A site that mixes opposite charges with exposed hydrocarbon poses a chemical problem: a binder must cover the nonpolar side chains without stripping water from charged groups it cannot pair. Here that site is a mostly helical surface on the F subunit of a vacuolar H+-transporting two-sector ATPase from Synergistota, and the binder is an antibody Fv.

Target: MSSNVHKLRMAAVGDYESILPFQAVGAEPFFLSEGEQDKLRNLLLKFAREGYAVVFLLDTIFQEGKDLVAEINENYAVSIIPIPGVKGSTGVGVEAIRKSVEKAVGMDIFAVR

Starting design: VH: QVQLQESGPGLVKPSETLSLTCTVSGFSVTERSLHWVRQAPGKGLEWLGVIDPKGETKYNTPFTSRLTISVDTSKNQFSLKLSSVTAADTAVYYCAREFSWYIDHWGQGTLVTVSS VL: EIVLTQSPDFQSVTPKEKVTITCRASQSVYVHVHWYQQKPDQSPKLLIKHAFMLASGIPSRFSGSGSGTDFTLTINSLEAEDAATYYCQQHVYGRFTFGQGTKLEIK

In silico complex, binder last:
Amino acid sequence: MSSNVHKLRMAAVGDYESILPFQAVGAEPFFLSEGEQDKLRNLLLKFAREGYAVVFLLDTIFQEGKDLVAEINENYAVSIIPIPGVKGSTGVGVEAIRKSVEKAVGMDIFAVR
Amino acid sequence: QVQLQESGPGLVKPSETLSLTCTVSGFSVTERSLHWVRQAPGKGLEWLGVIDPKGETKYNTPFTSRLTISVDTSKNQFSLKLSSVTAADTAVYYCAREFSWYIDHWGQGTLVTVSS
Amino acid sequence: EIVLTQSPDFQSVTPKEKVTITCRASQSVYVHVHWYQQKPDQSPKLLIKHAFMLASGIPSRFSGSGSGTDFTLTINSLEAEDAATYYCQQHVYGRFTFGQGTKLEIK
């Protein structure tokens, strides 16, 4: 059995408040507003080329880049996953976020901690 | 299978309106942004404009006062009207489908000649 | 307005040689450059998307690279059927722009 555990890179893309919980569980934050499609395309292609495992993408922004997301998910290992906005709602616990990530990715990427 | 085909008159008189229709099949005109591109004889490709799935248009700057792009969802077609044409508007006109901010399918093109 | 300038305008090449065509943007376009091939009396055909992705059905002798302002299309071992005019295209700020074209002929 290999004793090495490789840390998976994760990114979160969207407004500050919506991605904050994902940052708290280890995702690298990237701030992006709706309508910034040229920057969105550049970021998604960067994540694919740099071998990120998971990208949590705010659902409204996900819709703006839906076709590119499909191309990337088909041609690269990275999983680009839409997340709901949390602006104006109470925060969710770190454990609830971890459970949601585990279900979405299909693995326990937090076991190292 | 995705197909686009241009149709319209091949000859238009100066000062009149050039009118072309693109008939699409294999997808709905409301699913993708759709473009018109032209190519003068012996010249390069020139982007004219786009209509998106919401029906919103964007035109290349030199054409903003003369160009109208529209869609007819019942016939699965979109159209180009270019007013006040001159000999400089003689070109092959292509309709094209956008996917992920590039053109993935082109029509066969139709030559329009502007001549007295 | 973003201007794309291709180089060279024209090149006569021998089969099996490596061919490089460049496209320079007047300002940064990230990796949002796409390449098209147009053979005489035919519609353009997509070759390379997003600067570096090969389009479906395109032979692997074609490749693309670059980011920012400088982009390259490479044909690693030219075939006779590659005689065509090649165009780069950018998309930023919701607008398309094409380069002026590069015509390749086979000796």

Every structure, and every gain, loss or lack of change described here, is a computational estimate rather than a measurement. Binder residues carry H: or L: for the heavy or light chain, target residues have no prefix, and numbering is sequential along each chain. Each variant is built on and compared with the template, the best design so far.

What does H:F99L do, when the original ring lies against D67 and E71?

Result: Predicted binding is far weaker, and no reliable pose emerges. Leucine may lack the broad, flat surface needed to cover this stretch of helix.

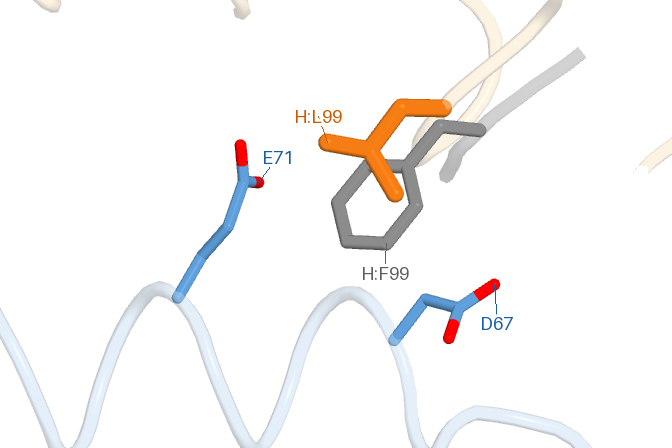
H:F99L beside D67 and E71, with the old side chain gray, the new one orange and target residues blue. Dashes in these pictures mark polar contacts in a single prediction; the text counts only contacts that most of the models share.

H:S100 hydrogen-bonds to E71, and the backbone of L:Y93 to D38. How does H:S100R + L:Y93F fare?

Result: It is a much poorer predicted binder, with uncertain placement. Arginine could be too bulky for the serine's niche, but neither substitution is tested alone.

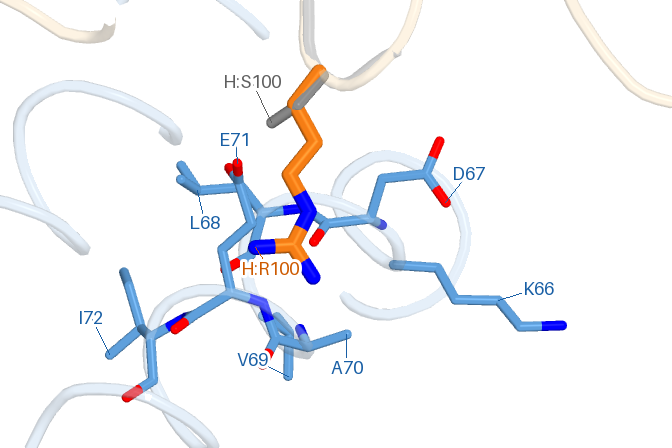
H:S100R overlaid on the template's pose, near D67, L68 and E71.

H:W101 hydrogen-bonds to Q37 and rests against Q37, R41 and L68. What follows from H:W101Y?

Result: The substitution is predicted to improve binding and enters the template. Tyrosine keeps only the packing against R41, so the contacts do not explain the gain.

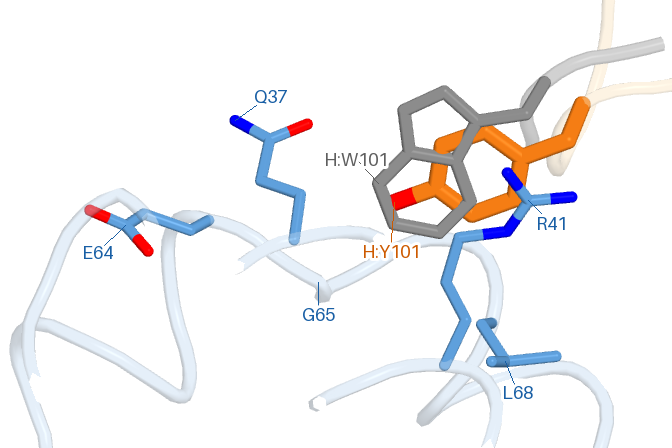
H:W101Y with Q37, R41 and L68.

H:S100 touches D67 and hydrogen-bonds to E71, while L:H91 hydrogen-bonds to R41 through both backbone and side chain. What about H:S100T + L:H91D?

Result: Predicted binding is stronger, and both substitutions carry forward. Threonine preserves the serine's contacts, and aspartate forms a salt bridge with R41. L:H32 gains hydrogen bonds to R41 and N42, and L:F52 reaches Y76, while L:Y30 and L:H32 let go of D38. Charge pairing plausibly contributes, though the credit cannot be divided.

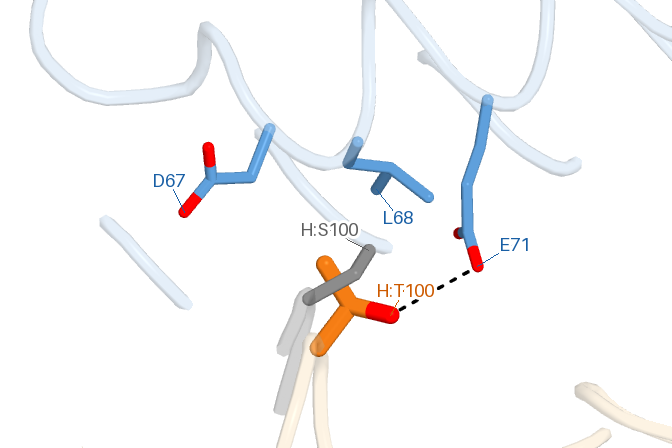
H:S100T with D67, L68 and E71.

H:F99 now leans on D67, and L:H32 lies against R41 while hydrogen-bonding to it and to N42. What is the effect of H:F99L + L:H32T?

Result: The pair is predicted to be strongly deleterious. Leucine only grazes E71, and threonine meets L45 in place of the histidine's polar partners. H:F99L was already costly alone, so the threonine's share is unclear.

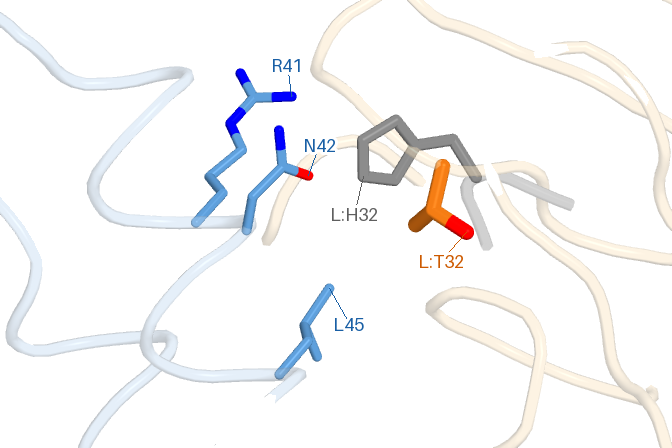
L:H32T with R41, N42 and L45.

L:V31 contacts L45, and the framework residue L:K49 lies against E71 in a salt bridge. How does L:V31A + L:K49R compare?

Result: It is predicted to impair binding severely. Arginine keeps the bridge, but alanine scarcely reaches N42 and L45. Hydrogen bonds from L:H32 to N42 and from the L:G66 backbone to R49 disappear. Reduced cover over L45 is a possible cause, though arginine may also fit less well.

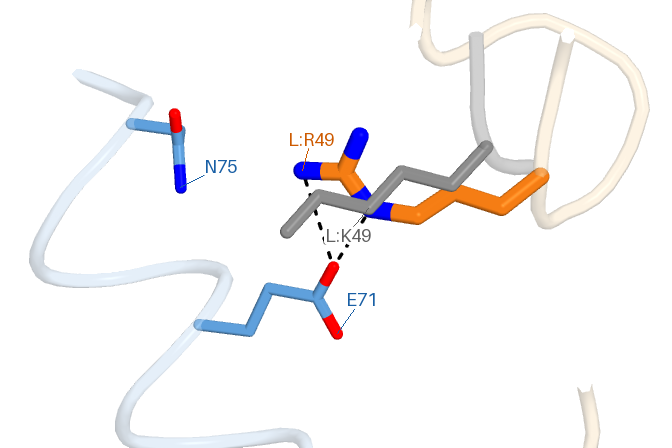
L:K49R with E71 and N75.

H:T100 touches D67 and hydrogen-bonds to E71, while L:F52 covers L45, R49 and Y76. What happens with H:T100M + L:F52W?

Result: Predicted binding is much weaker. Methionine spreads over D67, L68 and E71 without the hydrogen bond, and tryptophan trades L45 for A48. E71 also loses its packing with H:Y102 and its hydrogen bond with L:H50, suggesting that added bulk disturbs the groups around this glutamate.

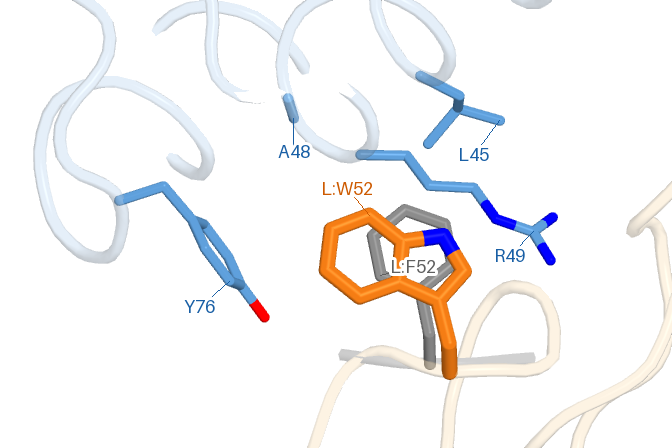
L:F52W with L45, A48, R49 and Y76.

What does L:K49D + L:F52L do, replacing the lysine paired with E71 and the ring over L45, R49 and Y76?

Result: This variant is a far poorer predicted binder and cannot be placed with confidence. Aspartate facing E71 would be expected to repel it, and leucine may cover less of the neighbouring patch.

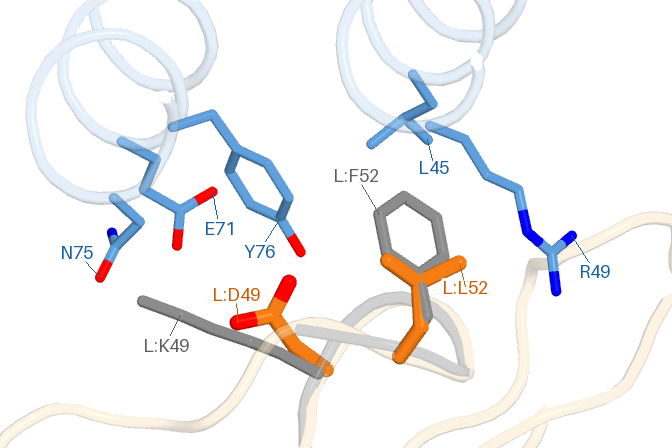
L:K49D + L:F52L overlaid on the template's pose, near L45, R49, E71 and Y76.

H:R32 forms a salt bridge with D67. Where does H:R32Y lead?

Result: The substitution is predicted to be highly deleterious. Tyrosine finds no lasting contact, and H:T100 loses its hydrogen bond to E71. Arginine may both complement this acidic patch and help position the adjacent heavy-chain loop.

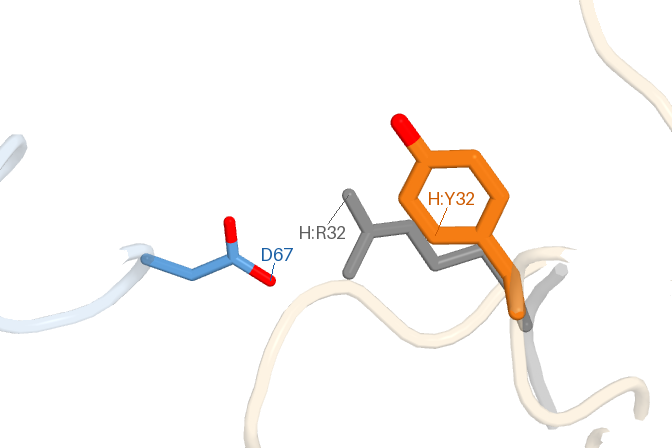
H:R32Y with D67.

L:M53 sits against E71 and Y76. How does L:M53L affect the design?

Result: It is predicted to impair binding. Leucine touches both residues and N75 as well, so lost contacts are not the explanation. The flexible, unbranched methionine may simply fit better.

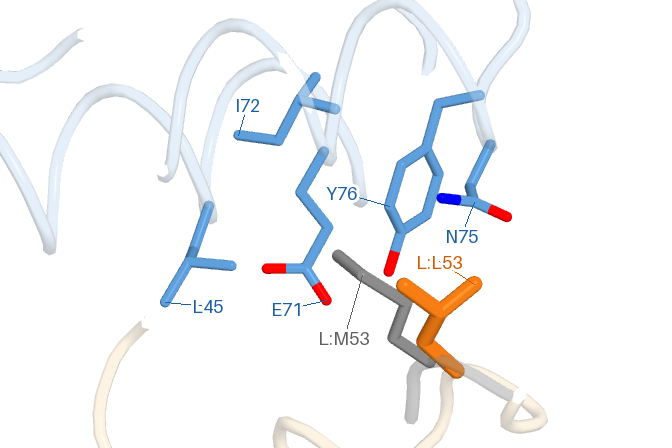
L:M53L with E71, N75 and Y76.

L:Y30 rests on N42, and L:D91 pairs with R41. What comes of L:Y30D + L:D91N?

Result: Predicted binding is weaker. The new aspartate hydrogen-bonds to N42 and H:T100 reaches L68, but asparagine only brushes R41. Losing the salt bridge is a likely cost, although removing the tyrosine ring may matter too.

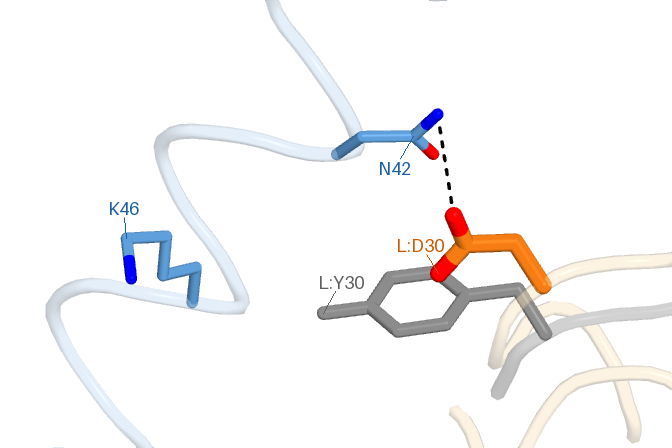
L:Y30D with N42 and K46.

H:Y101 lies against R41, and L:V31 against L45. How does H:Y101K + L:V31L fare?

Result: This is a better predicted binder and becomes the template. Lysine still packs against R41 despite their like charges, leucine spans L45 and R49, and H:T100 adds contact with L68. The leucine's longer reach may help, but the pair does not isolate it.

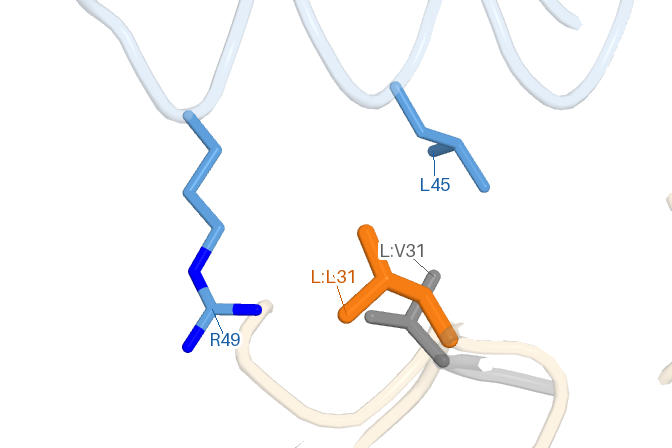
L:V31L with L45 and R49.

L:H32 lies along R41 and hydrogen-bonds to R41 and N42. What is the effect of L:H32V?

Result: Predicted binding is far weaker. Valine touches R41 but makes neither hydrogen bond. The L:D91 salt bridge also breaks, and the positive charge of H:K101 ends up near R41. Histidine therefore seems to hold this arginine in a favorable position.

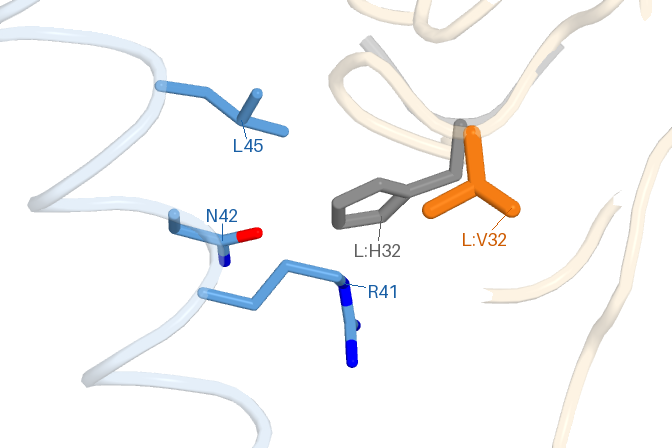
L:H32V with R41, N42 and L45.

L:H50 contacts L45 and L68 and hydrogen-bonds to E71. What about L:H50K?

Result: It is predicted to impair binding greatly, leaving no dependable pose. Lysine could in principle pair with E71, but probably cannot replace a compact ring that also fits against two leucines.

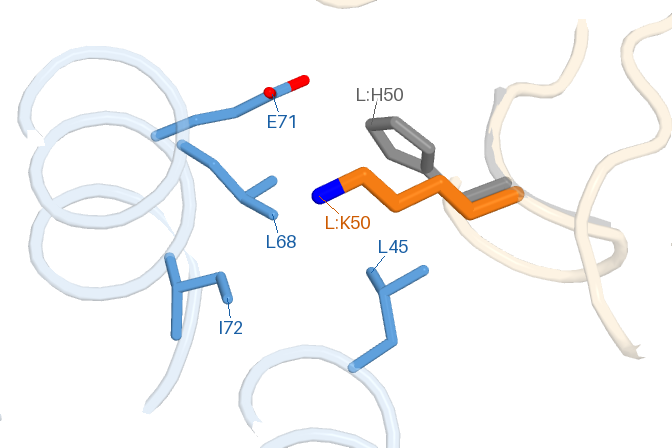
L:H50K overlaid on the template's pose, near L45, L68 and E71.

H:K101 rests against R41. What happens when H:K101W restores the starting residue?

Result: The substitution is predicted to be neutral, and the template keeps lysine. Tryptophan touches R41 and L68, and L:M53 gains I72, without a clear benefit. Since tyrosine outranked tryptophan earlier, preferences here may depend on the surrounding residues.

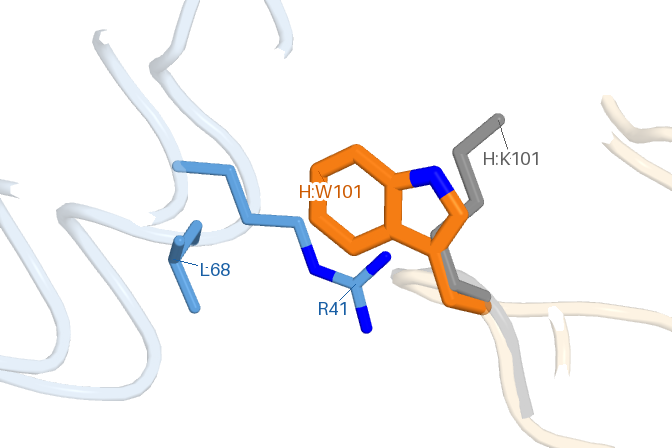
H:K101W with R41 and L68.

L:L31 spans L45 and R49. How does L:L31F compare?

Result: It is predicted to be beneficial and joins the template. The ring keeps both contacts and adds N42 and K46, probably helping by covering more of the helix. The H:R32 salt bridge with D67 is lost, so that bridge alone may not explain the cost of H:R32Y.

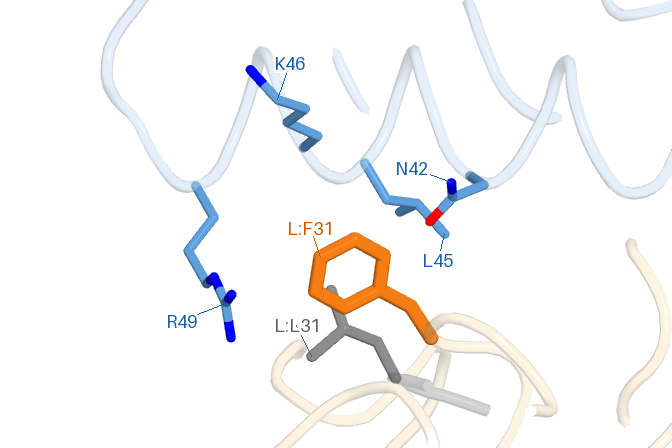
L:L31F with N42, L45, K46 and R49.

L:K49 pairs with E71, and L:H50 hydrogen-bonds to it while touching L45 and L68. What does L:K49N + L:H50V do?

Result: The variant is a much poorer predicted binder, with no trustworthy pose. Removing a positive charge and a hydrogen-bonding ring together probably leaves E71 short of partners.

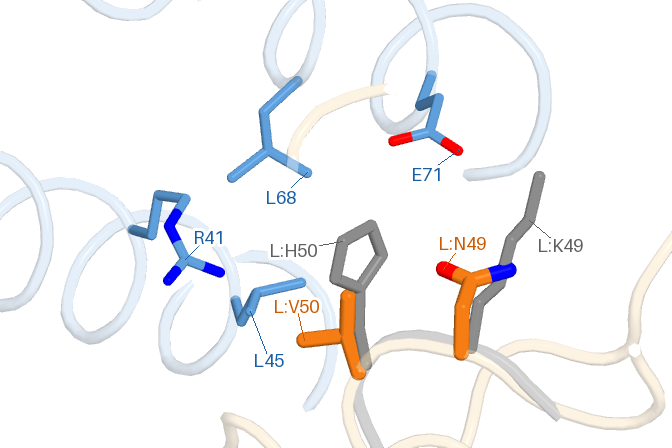
L:K49N + L:H50V overlaid on the template's pose, near L45, L68 and E71.

The best design overall is the template that gained L:L31F. It differs from the start by H:S100T + H:W101K + L:V31F + L:H91D and is a far better predicted binder, with a confidently modelled interface.

Final design: VH: QVQLQESGPGLVKPSETLSLTCTVSGFSVTERSLHWVRQAPGKGLEWLGVIDPKGETKYNTPFTSRLTISVDTSKNQFSLKLSSVTAADTAVYYCAREFTKYIDHWGQGTLVTVSS VL: EIVLTQSPDFQSVTPKEKVTITCRASQSVYFHVHWYQQKPDQSPKLLIKHAFMLASGIPSRFSGSGSGTDFTLTINSLEAEDAATYYCQQDVYGRFTFGQGTKLEIK

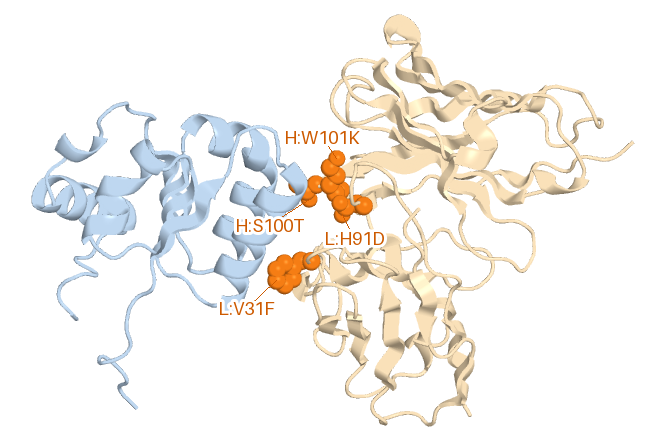
The final complex, with the target pale blue, the binder pale orange and side chains that differ from the start as orange spheres.

The predictions favor a binder that gives E71 and R41 well-placed polar partners. For E71, these are the positive charge of L:K49 and hydrogen bonds from L:H50, H:Y102 and a small hydroxyl side chain such as H:T100, with the H:F99 ring alongside. For R41, they are the carboxylate of L:D91, tolerated despite nearby D38, and the hydrogen-bonding ring of L:H32. Heavy-chain position 101 is more permissive, accepting an aromatic ring or lysine against R41.

Around L45 and Y76, the predictions favor fitted nonpolar cover from the rings of L:F31 and L:F52 and the flexible L:M53. They also favor retaining H:R32, even though its salt bridge does not persist. They argue against leucine in place of H:F99 or L:M53, and against exchanging L:H32 for valine or L:H50 for lysine. With less certainty, because the substitutions come in pairs, they also discourage long side chains at heavy-chain position 100, resizing L:F52, and removing the charges that face E71 and R41.